Reshaping a minibinder against a bacterial zinc-ribbon protein

The binder covers a mixed surface on its target, a bacterial zinc-ribbon domain-containing protein. Strands expose a small hydrophobic patch, while the surrounding strands, loops and helices supply charged and polar groups.

Target sequence: MEITETRITLMEKANSRLRAYTSVTFDNSFVVKDLRVIEGRNGLFVAMPSRKVEKPCPKCRAKNSLRAKFCNQCGQQLEPVVPSGEGTNSGDEHRDLAHPITTEFRNYLQKMILEAYEKEKANPTPRVKPSEK

Starting binder, 94 residues: GKKRIIRLLNRIVRLAERAVEDNGYLSRYNQDEPLWDLDDAAKAIGDKKYMKLAEKLYKLFQSYEKLEEQNKKTAEKFLKQVKKVVAEFRKALQ

This is the structural model for those sequences.
Amino acid sequence: MEITETRITLMEKANSRLRAYTSVTFDNSFVVKDLRVIEGRNGLFVAMPSRKVEKPCPKCRAKNSLRAKFCNQCGQQLEPVVPSGEGTNSGDEHRDLAHPITTEFRNYLQKMILEAYEKEKANPTPRVKPSEK
Amino acid sequence: GKKRIIRLLNRIVRLAERAVEDNGYLSRYNQDEPLWDLDDAAKAIGDKKYMKLAEKLYKLFQSYEKLEEQNKKTAEKFLKQVKKVVAEFRKALQ
């Protein structure tokens, strides 16, 4: 399985470690979107597309963030999950939606995305329209 | 302060437990902030033992990321190593 295209959308935000959104096409046949280039403690890394873990409201079953004090749908007061690690889930937990299953492919994927990121940063593509709304 | 370190240590153990539950998969996104924050919290207190233990945890996560095989068994070994360092850290905080 080979990367056949990488698209980079640079991000310019103050006080943010997010450097870019990316999409990667495999074998001219399959695209994964919303991978992110993030400034970590010891350099850049690639985060997989992910979703925040949520919990249902006990009254109306609407999904809410783990930190929510009130249901976003019905206003029911909720008990937020406090990050303690004492047998409870953290409030900012994410679940990766797609990811490599081998270290070799993870290293390949990261290398290709970071190289594309550095190339784009050195010679930026002119403004990209919002797409895929 | 020390309470923030305790909370971060709890999150770090949870990440290693999630690796076991996920058959060895460990998200880079979920680990980056807690490990960075632990290092910052140790530096803010200025205690050399806390700083060394925070670095030891970081190196354990780096070593796991470099393993050729990441599966349930390697994740269980990793979890044991993390728990050992966290226990040492908790003892130092008392």
């Amino acid at each position: 399985m080979e990367i056949t295209e990488t698209r980079i959308t640079l991000m310019e935000k103050a006080n943010s470690r997010l450097r870019a959104y990316t999409s990667v096409t495999f074998d001219n046949s399959f695209v994964v979107k919303d991978l992110r280039v993030i400034e970590g403690r010891n350099g850049l890394f690639v985060a997989m597309p992910s979703r925040k873990v949520e919990k249902p409201c006990p009254k109306c079953r609407a999904k809410n963030s783990l930190r929510a004090k009130f249901c976003n749908q019905c206003g029911q007061q909720l008990e937020p999950v406090v990050p303690s690690g004492e047998g409870t889930n953290s409030g900012d937990e994410h679940r990766d939606l797609a990811h490599p299953i081998t270290t070799e492919f993870r290293n390949y994927l990261q290398k290709m995305i970071l190289e594309a990121y550095e190339k784009e940063k050195a010679n930026p593509t002119p403004r990209v329209k919002p797409s895929e709304k | 302060g020390k309470k923030r370190i305790i909370r971060l240590l709890n999150r770090i153990v949870r990440l290693a437990e999630r690796a076991v539950e996920d058959n060895g998969y460990l998200s880079r996104y979920n680990q980056d902030e807690p490990l960075w924050d632990l290092d910052d919290a140790a530096k803010a207190i200025g205690d050399k033992k806390y700083m060394k233990l925070a670095e030891k945890l970081y190196k354990l996560f780096q070593s796991y990321e470099k393993l050729e095989e990441q599966n349930k068994k390697t994740a269980e070994k990793f979890l044991k190593q993390v728990k050992k360092v966290v226990a040492e850290f908790r003892k130092a905080l008392q």

Every structure and outcome here comes from a computer prediction, with nothing measured in a lab. Each design makes its swaps in the running best, which at first is the starting binder.

1. What do Y25E and N30H do together? The design is predicted to bind far worse. Binder Tyr25, in a loop, had hydrogen-bonded to target Asp96 and rested against His99, while binder Asn30, in helix 2, bonded to the backbone of target His94. The new binder cannot be placed reliably, and neither swap can be blamed alone.

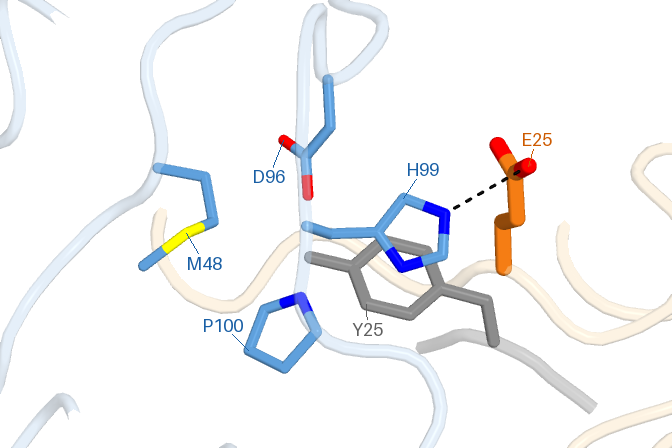
Y25E is shown with target Met48, Asp96, His99 and Pro100, the old side chain in gray, the new in orange and target residues in blue. These views use one predicted model apiece and draw its polar contacts as dashes; the discussion ignores those that don't recur across predictions.

2. How do Y29H and E65N fare? They are predicted to be harmless, but bring no gain and are dropped. In helix 2, binder His29 still touches target Ala47 and His94, without the tyrosine's reach to Arg36 and Ile38. In helix 3, binder Asn65 gives up a salt bridge to target Arg106 but keeps the backbone hydrogen bond, suggesting that the charge is dispensable.

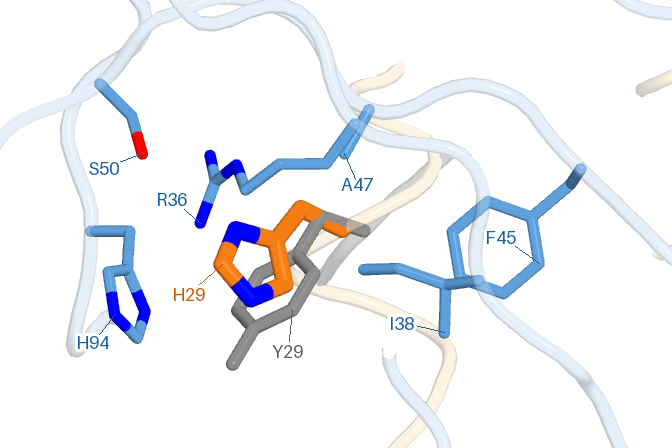
Y29H is shown among target Arg36, Ile38, Phe45, Ala47 and His94.

3. What follows from Y25P with E65F? The design ranks far lower, with no dependable binding position. Proline removes the binder's aromatic contact with target Asp96 and His99, and phenylalanine cannot form a salt bridge with target Arg106. Since losing that bridge was tolerated before, suspicion falls on Y25P, though the bulky phenylalanine may contribute.

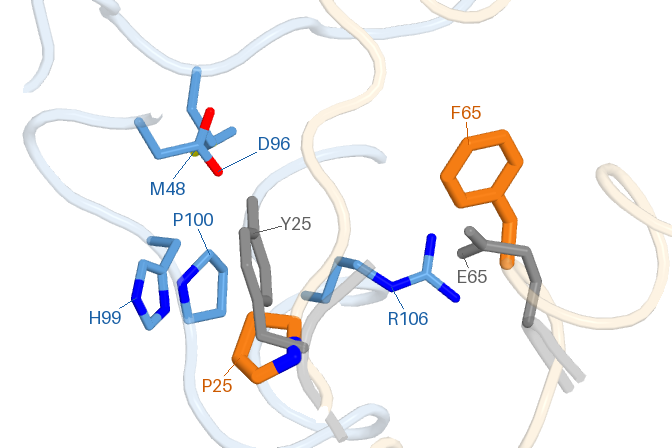
Y25P and E65F appear with target Asp96, His99 and Arg106.

4. What about S27L and E33I? They are predicted to destabilize the complex greatly, leaving its arrangement uncertain. The binder's loop residue Ser27 had hydrogen-bonded to target Asp96, and its Glu33, in helix 2, grazed target Arg17. Hydrophobic side chains may suit these charged neighbors poorly.

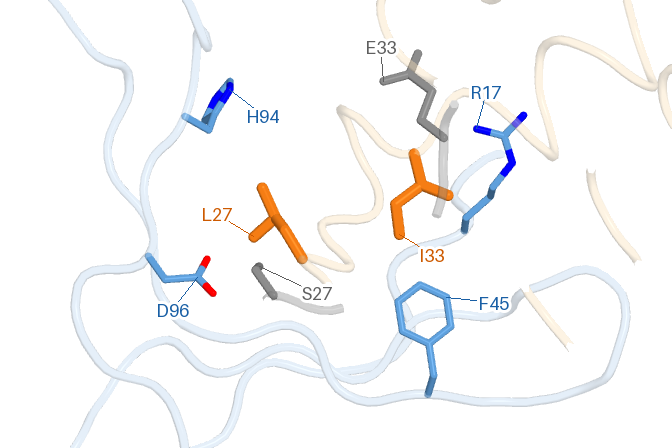
S27L and E33I appear with target Arg17, Phe45, His94 and Asp96.

5. Where do R28V, Y29L, N30H and Q70S lead? The design is predicted to bind worse. The three original helix 2 residues had covered target Phe45, Ile38, Ala47 and His94, and the binder's loop residue Gln70 bonded to target Arg106. Smaller side chains may fall short of those partners, but the new placement is too uncertain to tell.

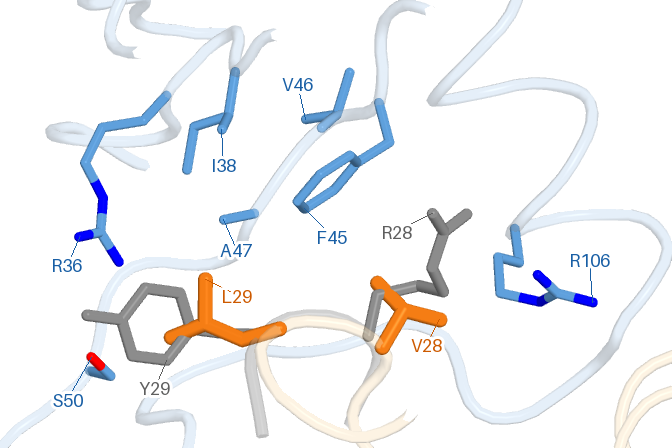
Y29L and R28V are shown with target Arg36, Ile38, Phe45 and Ala47.

6. What comes of R4Y and Q31M? The design ranks higher and becomes the running best. Neither original residue had a lasting contact. Binder Tyr4, in helix 1, now just brushes target Asn89, and binder Met31 has no regular partner. The benefit may be indirect: binder Arg7 bonds to the backbone of target Glu86, binder Trp36 meets target Glu39, and binder Asp37 pairs with target Arg17.

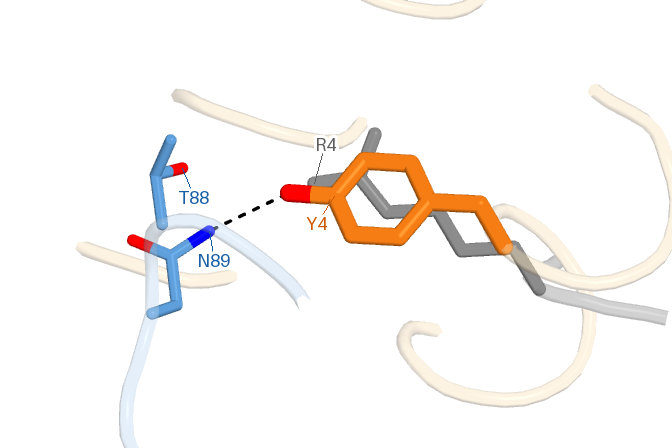
R4Y is shown beside target Thr88 and Asn89.

7. Do L67K and E68K make a difference? The design ranks about the same and is set aside. Both binder loop positions hydrogen-bond to target Thr103 through their backbones, before and after, which may explain why the side chains matter little here.

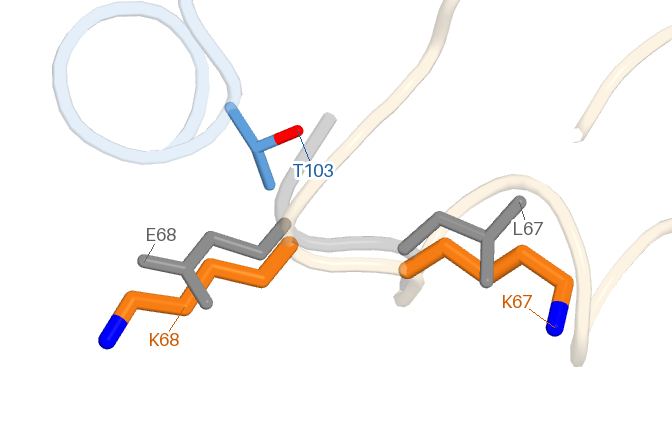
L67K and E68K are shown beside target Thr103.

8. What happens with R7Y and E33N? The design is predicted to bind better, and both swaps carry forward. Binder position 7 trades its bond to target Glu86 for a ring laid against Val82 and Pro83, a nonpolar stretch of target loop. Binder Tyr4 also settles against target Pro83 and Glu86, and binder Asn33 hydrogen-bonds to target Arg17. Together these gains apparently outweigh lost salt bridges to target Glu93 and Arg95.

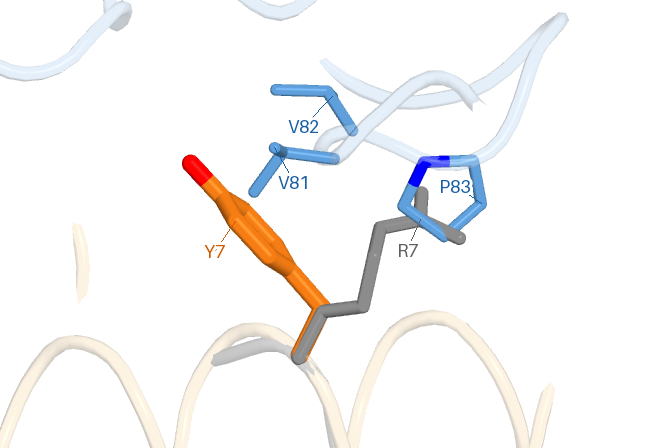
R7Y appears with target Val81, Val82 and Pro83, the old binder overlaid on the new pose.

9. How does the binder take D37N and D39E? The pair is expected to hurt and is dropped. In helix 2, binder Asn37 only skims target Gly91, where the aspartate had no stable contact. Binder Glu39 keeps the salt bridge to target Arg41 but no longer lies snugly against it. Either swap could be responsible.

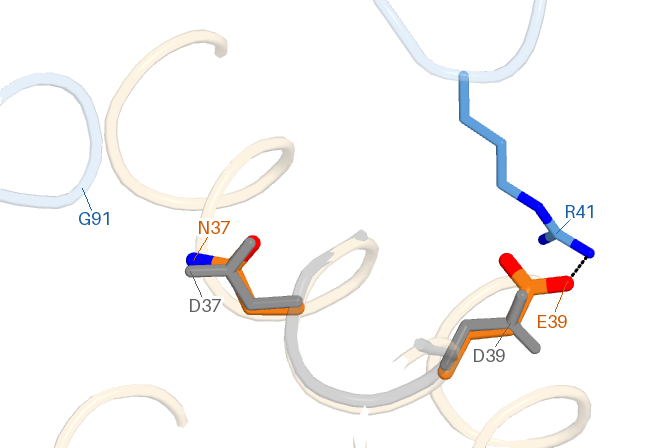
D37N and D39E appear with target Arg41 and Gly91.

10. And D39R with E68Q? They are predicted to be harmless, leaving the running best unchanged. Binder Arg39 lies against target Arg41 even though like charges replace a salt bridge, so that bridge seems to be worth little. Binder position 68 stays in faint contact with target Thr103.

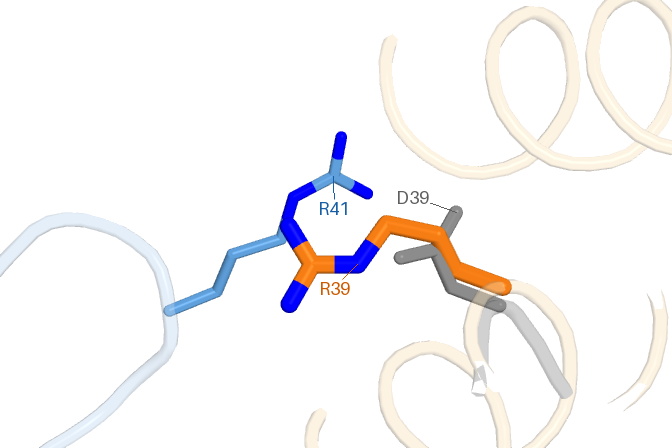
D39R is shown beside target Arg41.

11. What is the effect of N33D and Y58D? The design is predicted to bind about as well and is not kept. Binder Asp33 forms a salt bridge with target Arg17 and contacts Ser90 and Gly91. In helix 3, binder Asp58 loses the tyrosine's hold on target Asn42 but pairs with Arg41, while binder Glu55 loses its own bridge to that arginine. Gains and losses may cancel.

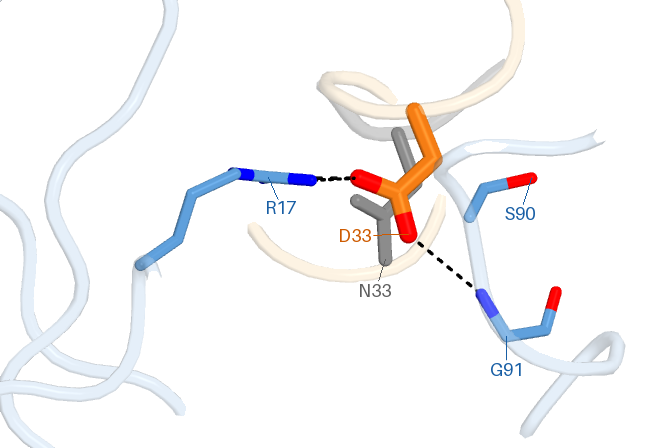
N33D appears with target Arg17, Ser90 and Gly91.

12. How do R11N and E55Q turn out? They are predicted to destabilize the complex and are discarded. Binder Arg11, in helix 1, had bonded to the backbone of target Gly91 and leaned on Glu93, both of which the shorter asparagine hardly reaches. In helix 3, neutral binder Gln55 forfeits the salt bridge to target Arg41. Either loss could explain the drop.

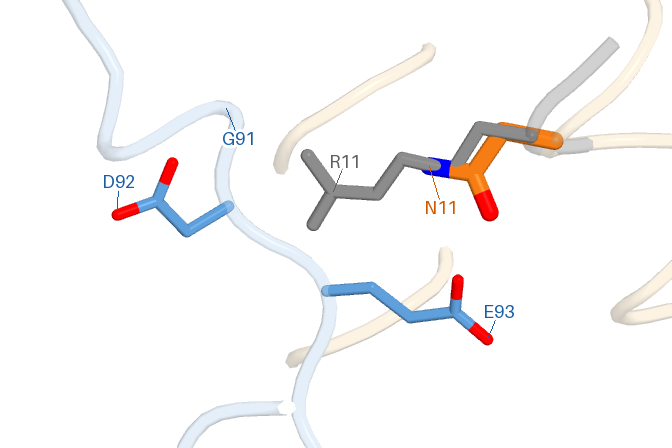
R11N appears with target Gly91, Asp92 and Glu93.

13. What if K3D, S27Y, N33W and Y58T come together? The design ranks lower. Binder Tyr27 and Trp33 replace hydrogen bonds to target Asp96 and Arg17, respectively, with packing alone. Binder Thr58 lets go of target Asn42, and binder position 3 remains marginal beside target Pro83. Added bulk seems a poor substitute for the polar contacts.

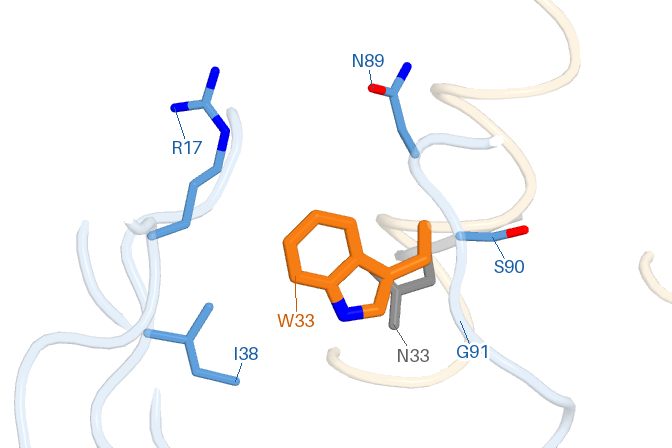
N33W is shown among target Arg17, Ile38, Asn89, Ser90 and Gly91.

14. What do R28Y and E55Y bring? The design is predicted to bind far worse. Binder Arg28 had lain against target Phe45 and bonded to Gln110, while binder Glu55 paired with target Arg41. Neither tyrosine finds a lasting partner. Binder Tyr4 and Tyr58 also lose packing, hinting at a wider disturbance.

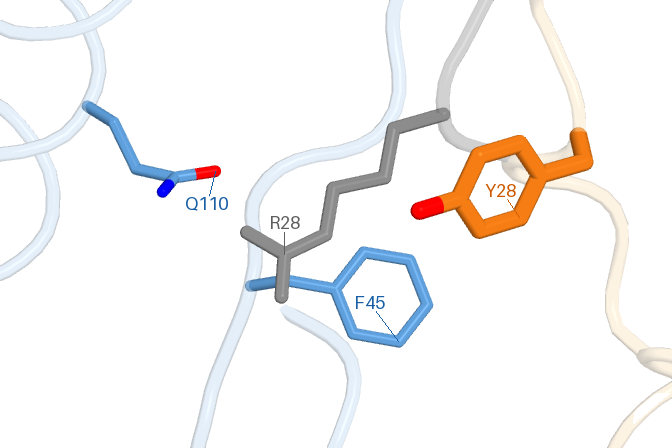
R28Y appears with target Phe45 and Gln110.

15. How about N10D, R28Q, D32E and E65N? The set is predicted to stabilize the complex and gives a new running best. Binder Gln28 and Glu32 both stay against target Phe45, with position 32 exchanging a salt bridge to target Arg17 for a hydrogen bond to the backbone of Arg41. Binder Asn65 bonds to target Arg106, while binder position 10 still lacks a partner. Elsewhere, binder Tyr7 gains a bond to target Glu93, and binder Asp39 loses its salt bridge. No single swap can claim the gain.

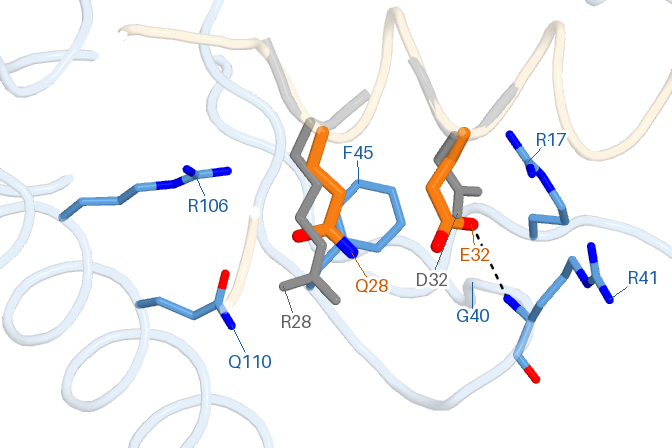
D32E and R28Q appear with target Arg17, Arg41, Phe45 and Gln110.

16. Where do S27T and N33T leave the binder? They are predicted to be harmful and are dropped. Binder Thr27 sits closer against target Asp96 than the serine did, but binder Thr33 loses the hydrogen bond to target Arg17, resting on Asn89 and Ser90. Binder Asn30 also loses its packing against target His94. Positions 27 and 33 change together, as in designs 4 and 13, so their effects remain entangled.

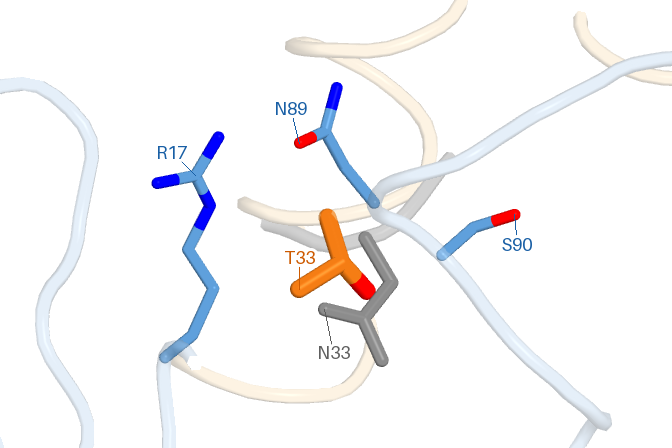
N33T appears with target Arg17, Asn89 and Ser90.

17. What results from M51I and E68K? The design ranks lower. Binder position 51, in helix 3, has no persistent target contact either way, and binder Lys68 gains a backbone hydrogen bond to target Thr103. The contacts do not explain the decline.

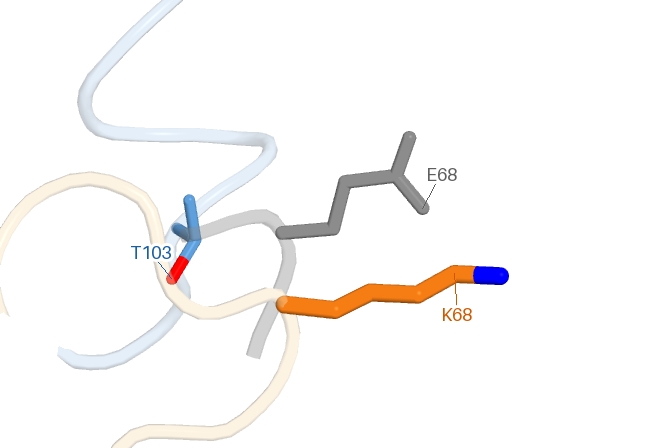
E68K is shown beside target Thr103.

18. How does D39E fare alongside K83R? The pair is expected to hurt and is not kept. Binder Glu39 gains packing and a salt bridge with target Arg41, which the aspartate only grazed, while binder position 83, in helix 4, stays out of the interface. Binder Tyr7 loses its bond to target Glu93, a possible cost.

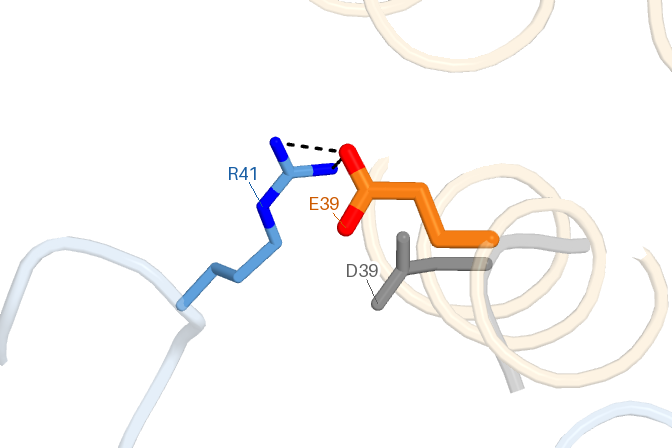
D39E is shown beside target Arg41.

19. And D39E alongside K3R? This design is predicted to bind worse. Binder Arg3, like the lysine, scarcely reaches target Pro83. Binder Glu39 again pairs with target Arg41, and binder Tyr7 again loses its bond to target Glu93. All three designs containing D39E rank lower, which implicates that swap, although it is never tested alone.

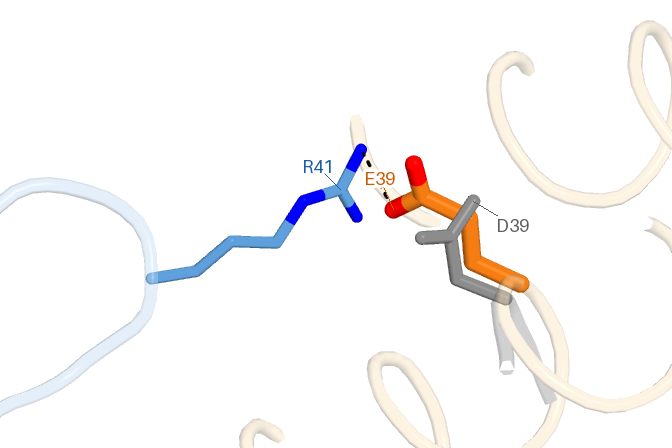
D39E appears with target Arg41.

Design 15 is the overall best and is predicted to bind far better than the start. It carries R4Y, R7Y, N10D, R28Q, Q31M, D32E, E33N and E65N.

Final sequence: GKKYIIYLLDRIVRLAERAVEDNGYLSQYNMENPLWDLDDAAKAIGDKKYMKLAEKLYKLFQSYNKLEEQNKKTAEKFLKQVKKVVAEFRKALQ

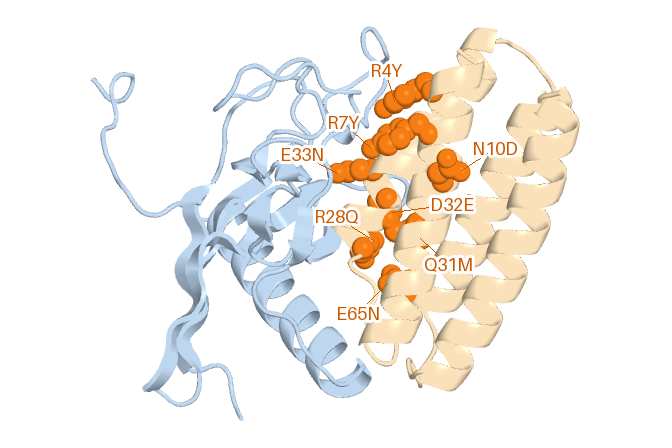
The whole final complex is shown with the target pale blue, the binder pale orange and side chains that differ from the start as orange spheres.

What does this target want from a binder? At the center, the predictions favor aromatic side chains mixed with hydrogen-bonding ones. Binder Tyr25 engages target Asp96 and His99, binder Tyr29 covers the patch around target Ile38, Phe45 and Ala47, and binder Asn30 bonds to the backbone of target His94. Binder Gln28 and Glu32 rest against target Phe45, and asparagine or aspartate at binder position 33 suits target Arg17.

Around that center, they favor binder Tyr4 and Tyr7 against the target's Pro83 loop, and a long Arg11 reaching the target backbone around Gly91. Binder Trp36, Glu55 and Tyr58 give target Arg41 two aromatic neighbors and an acid, while the polar binder residues Asn65 and Gln70 bond to target Arg106.

The predictions disfavor designs that replace binder Tyr25 or Glu55, shorten Arg11, enlarge Ser27 or put glutamate at position 39, though each warning rests on combined swaps. An extra salt bridge is no assurance of better predicted binding.